Shaping a nanobody against the tail terminator protein

The starting design is a nanobody modelled against the tail terminator protein, whose sequence here may represent a single domain.

Target: MSESKAVSAVMSKLKDVLGPVPLAVENQRFPELPSNGLWAAAFYLPASCRPVTLGQDGYDRLEAITQLDLNAPLQSGTFELRELADEVRGHFTAGTSLTYNGQEVRIRSCETSPGREVDNCYRVSLSIGWYSHINR

Starting nanobody: EVQLVESGGGLVQAGGSLRLSCAASGFTYSLNRYDWYRQAPGKQRVVVASILRTGLRLYSNSVKGRFTISRDNAKNTVYLQMNSLKPEDTAVYYCAAKEDDEDVGTGKYWGQGTQVTVSS

This is the structural model for those sequences.
Amino acid sequence: MSESKAVSAVMSKLKDVLGPVPLAVENQRFPELPSNGLWAAAFYLPASCRPVTLGQDGYDRLEAITQLDLNAPLQSGTFELRELADEVRGHFTAGTSLTYNGQEVRIRSCETSPGREVDNCYRVSLSIGWYSHINR
Amino acid sequence: EVQLVESGGGLVQAGGSLRLSCAASGFTYSLNRYDWYRQAPGKQRVVVASILRTGLRLYSNSVKGRFTISRDNAKNTVYLQMNSLKPEDTAVYYCAAKEDDEDVGTGKYWGQGTQVTVSS
Repeated sequence: MSESKAVSAVMSKLKDVLGPVPLAVENQRFPELPSNGLWAAAFYLPASCRPVTLGQDGYDRLEAITQLDLNAPLQSGTFELRELADEVRGHFTAGTSLTYNGQEVRIRSCETSPGREVDNCYRVSLSIGWYSHINR
Repeated sequence: EVQLVESGGGLVQAGGSLRLSCAASGFTYSLNRYDWYRQAPGKQRVVVASILRTGLRLYSNSVKGRFTISRDNAKNTVYLQMNSLKPEDTAVYYCAAKEDDEDVGTGKYWGQGTQVTVSS
């Protein structure tokens, strides 16, 4: 059980949900931004890793946030972006379990930011709070 | 078992239109998402359109405005209307369907594919 598999559980689900919508991850950028469609970026934000059991062969609880930025071109309306944000949230409700290669992740929360104009696009962000137990 | 069969491919001149169909059969009531993928010669298979359980339709930027995905639940059939076709749209087009499943990368069904060729 590992941190990398836990992160992958969330990222793989995001990629699956977003379908044809381009998803950039940390340390990756598009060669050019889409001018006529939606695009997304995701960021891994580790928060804490604390013991849950006593002893040397126990588990640690990894708590983290995956931030998903959903972007649309300016002046393109906001309905499609809000619908996509709702779709994503529906897959990351509190108590949802995700599994990747045997690593389980439990979703704690999924909060949507107000929409805003930034970086020459309209953006809505989701903060997906989750935890996973990893080997010590 | 779920089976998907694509049809409607063929040869068309640039600027033309085609309508692809994906007929689903078997145990289909649990399917909550359909995707159209395409694979151009020498390239990886990529998703170009999706219709989600809520009815939300998503498109890759390369086809947005030209392609329309739609669904006829009475016929268990998903369509891809392709307009203003370009030579770069030449590919084998695949339909995929997914059950509502928490285990990522499982529960996806694929058709055999249908060839679309766009001549200049």

Numbering is sequential along each chain, not an antibody scheme. All structures and outcomes are computed, and none is measured.

The nanobody sits across two target helices and a neighboring loop. Its CDR1 residue Arg33 hydrogen-bonds to the backbone of target Asp16 and Val17 and leans on Val17, while Lys108 in CDR3 forms a salt bridge with Asp16. In CDR2, Leu52 lies against target Glu87, Leu56 against Glu83 and Leu84, and Leu58 against Pro20 and Val21. From the framework, Val47 covers target Gly19 and Pro20, and Asn61 meets Pro34.

Each variant mutates the binder and is compared with the baseline, the best design so far.

What happens with Leu56→Tyr in CDR2, plus Lys98→Asn and Lys108→Arg in CDR3?

Result: The variant scores far below the baseline. The nanobody adopts a different pose, with Tyr56 hydrogen-bonding to the backbone of target Glu104, away from the leucine's partners Glu83 and Leu84. Arg108 keeps the positive charge but not the salt bridge to target Asp16.

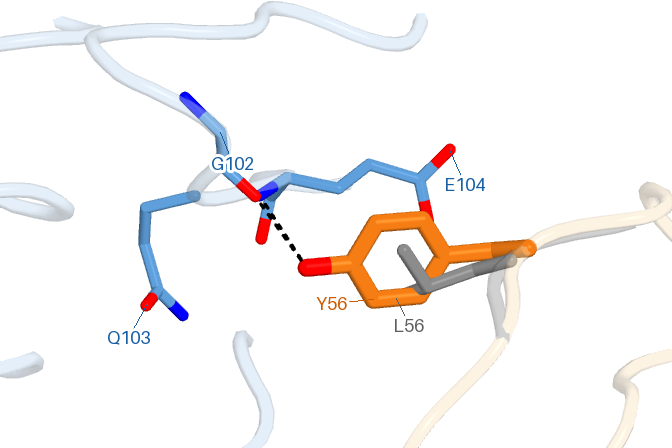
Leu56→Tyr with target Gly102, Gln103 and Glu104, showing the old side chain in gray, the new in orange and target residues in blue. Each close-up shows one of several predicted models, with close polar atoms joined by dashes; the text follows the consensus of the predictions, so the two can differ.

How do Ser50→Val and Arg57→Lys in CDR2 fare with Asp103→Pro in CDR3?

Result: The calculation disfavors them. Val50 rests on target Pro20, which serine only grazed, and the other two positions have no stable contact before or after. These contacts do not explain the decline.

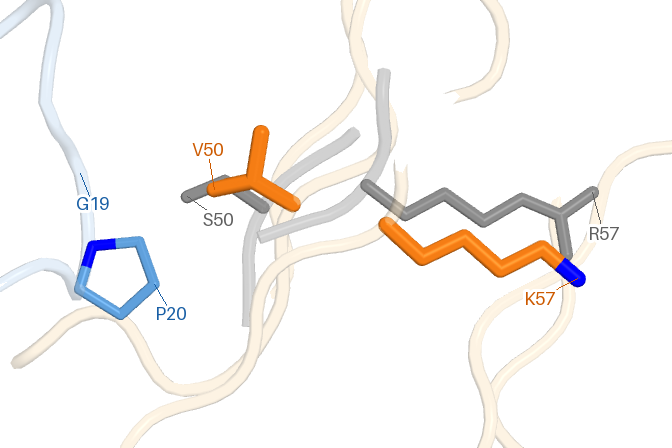
Ser50→Val and Arg57→Lys with target Gly19 and Pro20.

What follows from Arg33→Leu, with Val104→Asp and Thr106→Asp in CDR3?

Result: The modelled interface deteriorates. Leu33 reaches target His91, but its hydrocarbon side chain cannot replace arginine's hydrogen bonds. The binder also loses the Lys108 salt bridge and the Asn61 contact, while the new aspartates merely brush target Lys13 and Thr99.

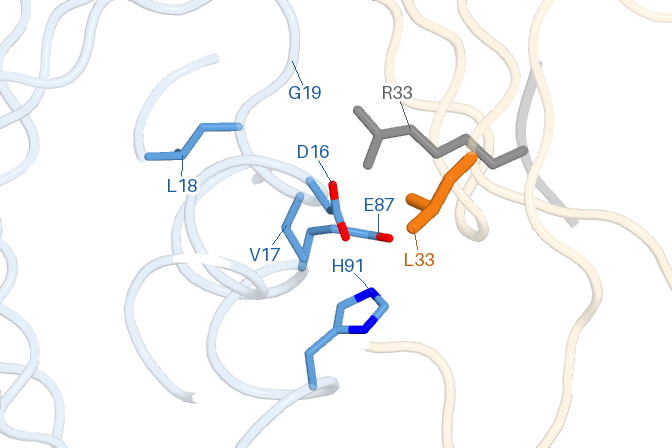
Arg33→Leu with target Asp16, Val17, Glu87 and His91.

What about Arg53→Thr and Thr54→Ser in CDR2, with Glu99→Gly in CDR3?

Result: This variant scores above the baseline and replaces it. Where both old CDR2 residues only grazed target Glu87, Thr53 hydrogen-bonds to it through backbone and side chain, and Ser54 bonds to target Glu83. Short hydroxyl side chains plausibly suit these carboxylates, though Gly99, without a stable contact, may also contribute. Binder Leu56 loses its contact with target Leu84.

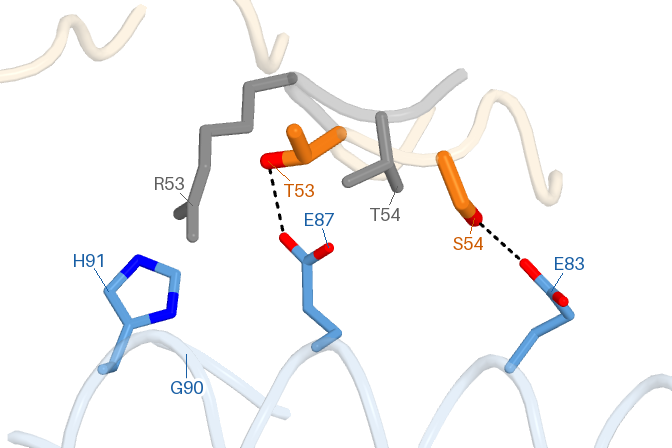
Arg53→Thr and Thr54→Ser with target Glu83 and Glu87.

How does CDR3 take Glu102→Asp, Asp103→Tyr and Lys108→Leu?

Result: The variant is less likely to bind, by the model. In this baseline, Glu102 forms a salt bridge with target Lys13 and a hydrogen bond with His91; the shorter Asp102, like Tyr103, only skims Lys13. Uncharged Leu108 gives up target Asp16. Elsewhere, binder Arg33 and Ser54 lose their links to target Glu87 and Glu83, and gains such as a salt bridge from binder Lys64 to target Glu80 apparently do not compensate.

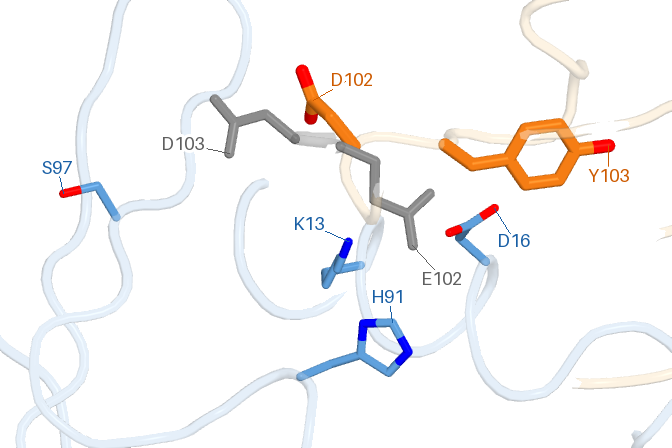
Glu102→Asp and Asp103→Tyr with target Lys13, His91 and Ser97.

What do Leu58→Asp and Tyr59→Thr in CDR2 do alongside Lys108→Arg?

Result: They are strongly disfavored by the calculation, which cannot place the nanobody reliably. Putting a charge where Leu58 covered the nonpolar ring of target Pro20 is a plausible cause, although the partner of target Asp16 changes too.

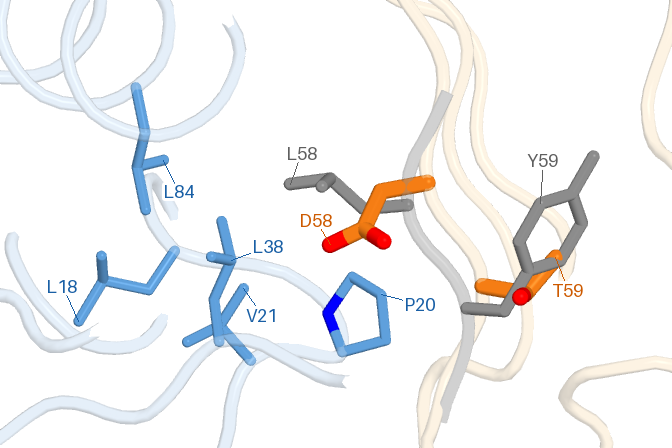
Leu58→Asp and Tyr59→Thr with target Pro20, Val21 and Leu38.

Where do Tyr59→Phe, Lys98→Gly and Asp103→Tyr leave the design?

Result: It scores about level with the baseline, which is kept. Phe59 grazes target Pro20 as tyrosine did, and Tyr103 has no lasting partner. Gly98 removes the salt bridge that Lys98 makes with target Asp16 in this baseline, suggesting that it is dispensable, perhaps because binder Lys108 already pairs with that aspartate.

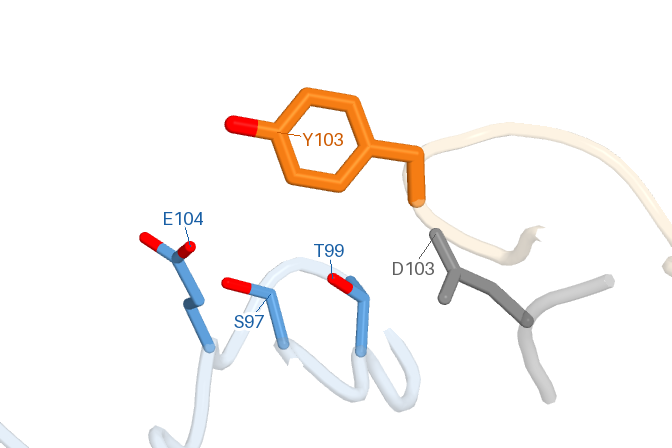
Asp103→Tyr with target Ser97, Thr99 and Glu104.

What is the effect of Leu52→Asn, Leu58→Tyr and Val104→Leu?

Result: The modelled interface deteriorates sharply, and no dependable pose emerges. The old leucines lay against target Glu87 and Pro20, while Val104 had no stable contact. A polar amide at 52 or a bulky ring at 58 may fit those surfaces poorly.

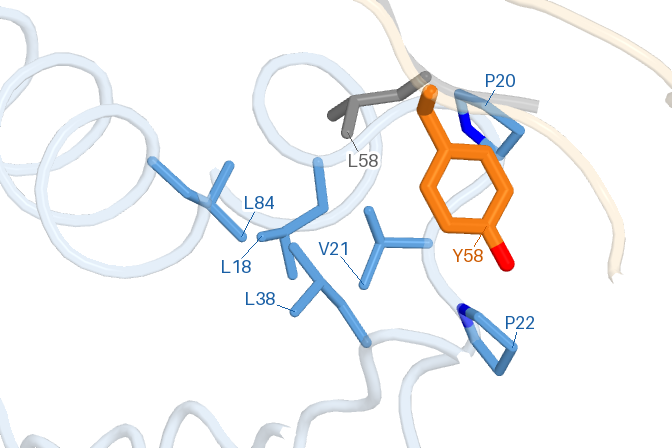
Leu58→Tyr with target Pro20, Val21 and Leu38.

How does CDR2 respond to Ser50→Leu, Leu56→His and Tyr59→Phe?

Result: By the model, binding becomes much less likely. The nanobody settles differently: His56 meets target Glu104 instead of Glu80 and Glu83, Leu50 skims target Thr53, and Phe59 makes a backbone hydrogen bond to the target's own Tyr59. Since Phe59 was tolerated earlier, the other two mutations are likelier causes.

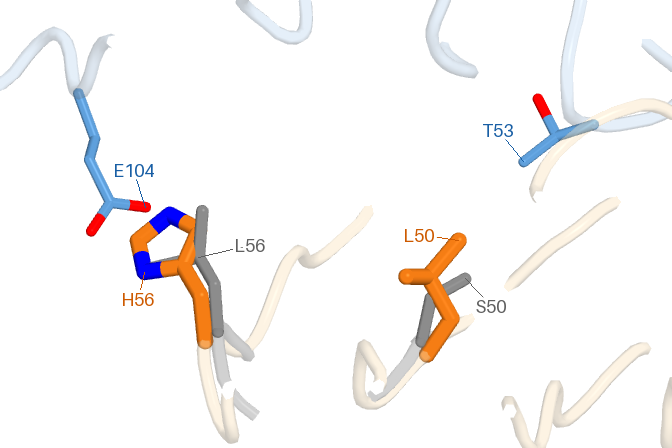
Leu56→His and Ser50→Leu with target Thr53 and Glu104.

What comes of Lys98→Leu, Asp101→Gly and Gly105→Pro in CDR3?

Result: The modelled interface improves greatly, and all three enter the baseline. Leu98 trades a salt bridge for packing against target Asp16, Val17 and His91. Binder Lys108 keeps its own bridge and now also presses against Asp16, while Leu52 gains target Leu84 and Lys64 loses a hydrogen bond to target Asn36. Nonpolar coverage seems more useful here than a second positive charge. Gly101 and Pro105 make no stable contact but could reshape the loop, so credit cannot go to leucine alone.

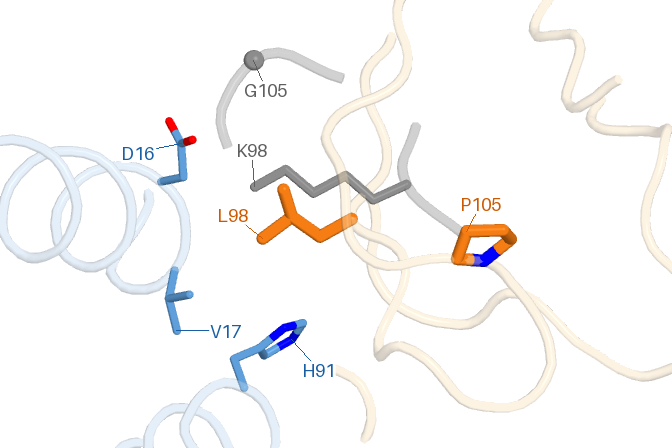
Lys98→Leu and Gly105→Pro with target Asp16, Val17 and His91.

What if Ser54→His, Leu58→Trp and Tyr59→Trp come together?

Result: The variant scores far below the new baseline, and its placement is uncertain. Three larger rings may crowd a surface where Ser54 bonded to target Glu83 and Leu58 fitted against target Pro20.

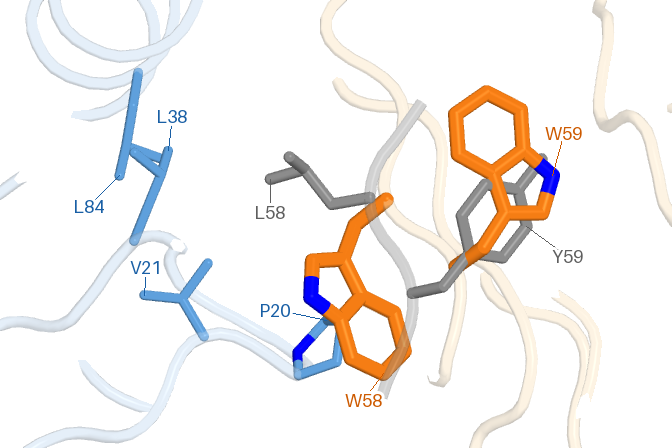
Leu58→Trp and Tyr59→Trp with target Pro20, Val21, Leu38 and Leu84.

How do Leu52→Phe, Thr53→Gln and Lys108→Tyr compare?

Result: The calculation heavily disfavors them and finds no convincing pose. The original residues supplied packing against target Leu84 and Glu87, hydrogen bonds to Glu87 and the salt bridge to Asp16, so the hold on both helices is probably disturbed.

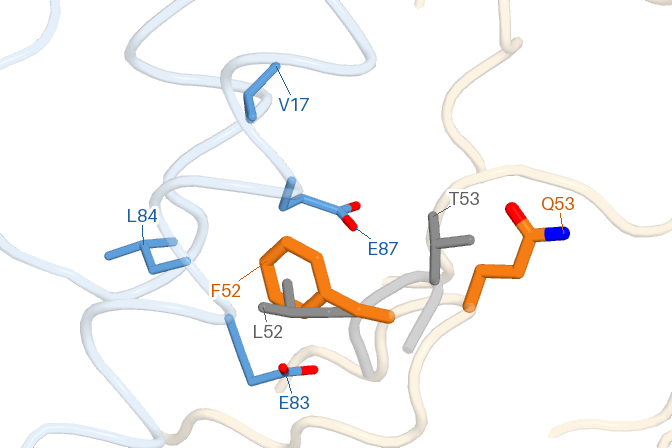
Leu52→Phe and Thr53→Gln with target Val17, Glu83, Leu84 and Glu87.

What happens when Asp35→Ser in CDR1 joins Ser50→Trp and Leu98→Arg?

Result: The design is far less likely to bind, by the model, and has no reliable pose. Asp35 and Ser50 only brushed the target loop around Gly19, where tryptophan may lack room. Arginine may also spoil the packing that Leu98 provided.

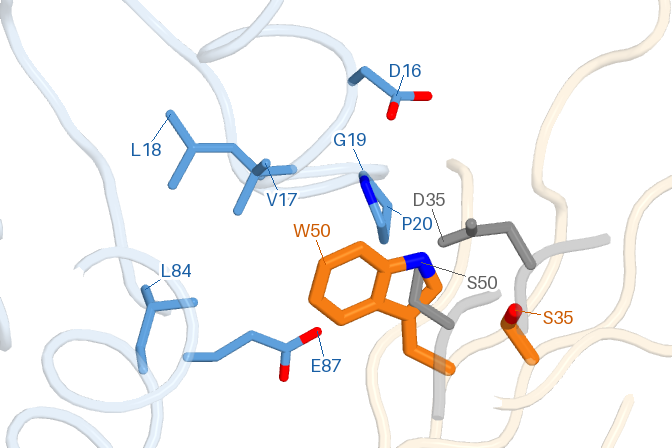
Ser50→Trp and Asp35→Ser with target Leu18, Gly19 and Pro20.

And Arg33→Leu with Glu102→Asp and Lys108→Leu?

Result: The modelled interface deteriorates severely, leaving the pose unresolved. Binder Glu102 has no stable contact in this baseline, so the likelier cause is removing the positive charges that paired with target Glu87 and Asp16, along with arginine's bonds to the target backbone.

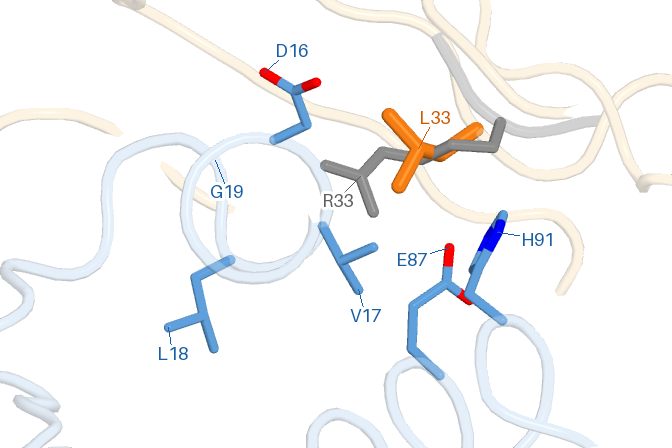
Arg33→Leu with target Asp16, Val17 and Glu87.

What do Arg33→Tyr, Ser54→Arg and Leu56→Val bring?

Result: They score far below the baseline. Arg54 and Val56 both lie against target Glu87 and make backbone hydrogen bonds with it, but the serine's bond to target Glu83 is gone. Tyr33 rests on target Gly19 without arginine's hydrogen bonds or salt bridge. The new contacts seem poor substitutes.

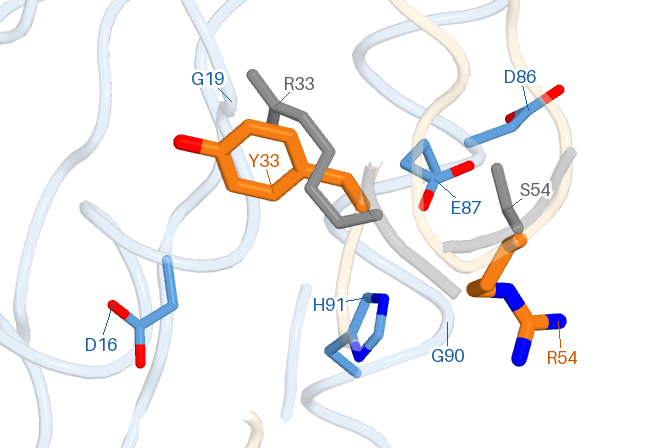
Arg33→Tyr and Ser54→Arg with target Gly19, Glu87, Gly90 and His91.

How does Arg33→Leu fare with Asp103→Tyr and Thr106→Gly?

Result: The variant is disfavored by the calculation. Leu33 still touches target Val17 and Glu87, but without polar bonds. Since the two CDR3 positions had little or no contact to lose, this suggests that packing alone cannot replace the arginine.

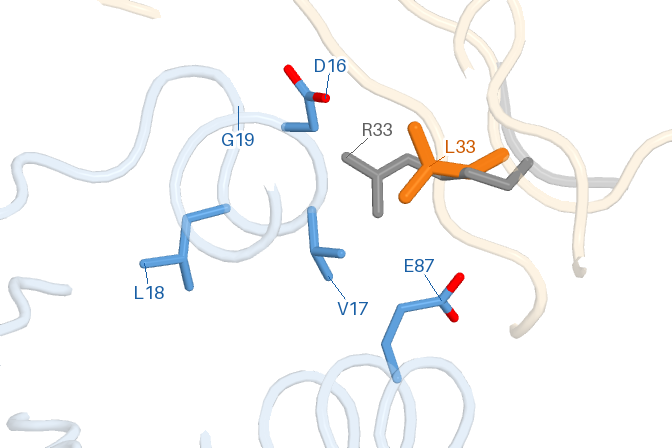
Arg33→Leu with target Asp16, Val17, Gly19 and Glu87.

What is the outcome of Ser54→His, Leu56→Asp and Tyr59→Met?

Result: Binding is much less likely, by the model, and no trustworthy pose is found. Asp56 would bring a negative charge beside target Glu80 and Glu83, making repulsion plausible, and histidine may not reproduce serine's bond to Glu83.

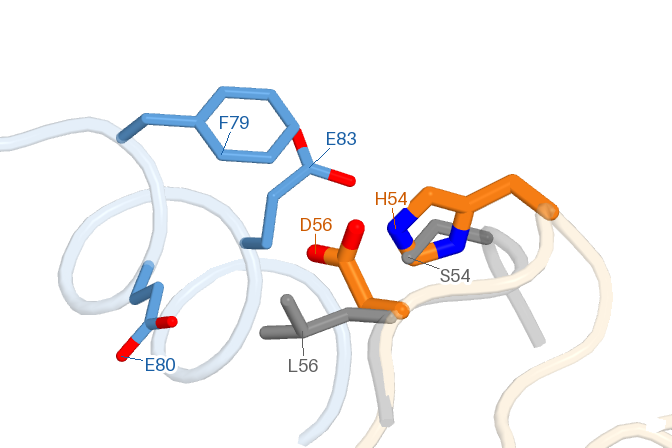
Ser54→His and Leu56→Asp with target Phe79, Glu80 and Glu83.

What about Arg33→Tyr, Asp35→Thr and Ser50→Thr?

Result: The calculation strongly disfavors the variant and cannot settle on a placement. Losing arginine's bonds to target Asp16, Val17 and Glu87 is a likely reason, although two branched threonines near target Gly19 could contribute.

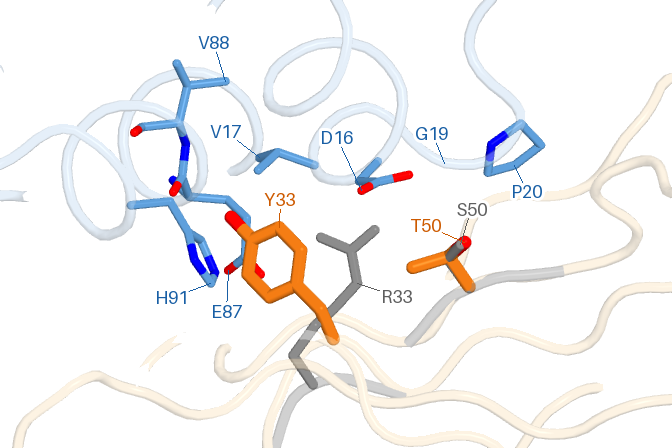
Arg33→Tyr and Ser50→Thr with target Asp16, Val17, Gly19, Pro20 and Glu87.

The best design overall carries Arg53→Thr, Thr54→Ser and Glu99→Gly, together with Lys98→Leu, Asp101→Gly and Gly105→Pro. It scores far above the start, and its interface is predicted with confidence.

Final nanobody: EVQLVESGGGLVQAGGSLRLSCAASGFTYSLNRYDWYRQAPGKQRVVVASILTSGLRLYSNSVKGRFTISRDNAKNTVYLQMNSLKPEDTAVYYCAALGDGEDVPTGKYWGQGTQVTVSS

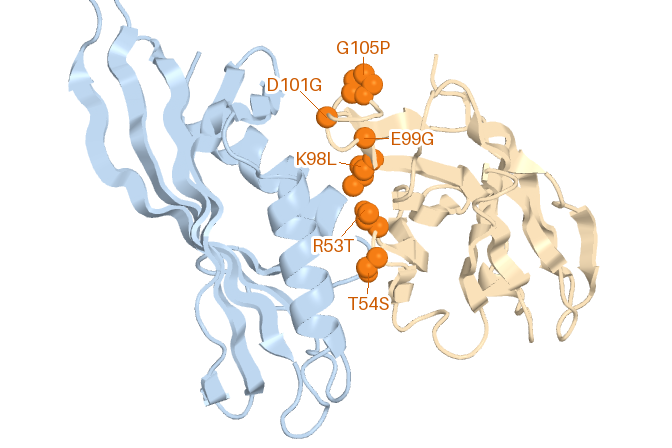
The final complex, with the target pale blue, the binder pale orange and side chains that differ from the start as orange spheres.

Against this target, the predictions favor a binder that combines polar bonds to the acidic helices with compact nonpolar packing. They favor arginine at binder position 33, linking the backbone of target Asp16 and Val17 to Glu87, and lysine at 108, paired with Asp16. Small hydroxyl side chains at 53 and 54 suit target Glu87 and Glu83. Leucines at 52 and 56 lie along that same helix, leucine at 98 covers target Asp16, Val17 and His91, and binder Val47 and Leu58 rest on the loop at target Pro20.

The predictions disfavor variants that replace binder Arg33 or Lys108, put aspartate at 56 or 58, enlarge Ser50 or Ser54, or swap the CDR2 leucines for aromatic rings. Because the mutations come in groups, each single-position preference remains an inference.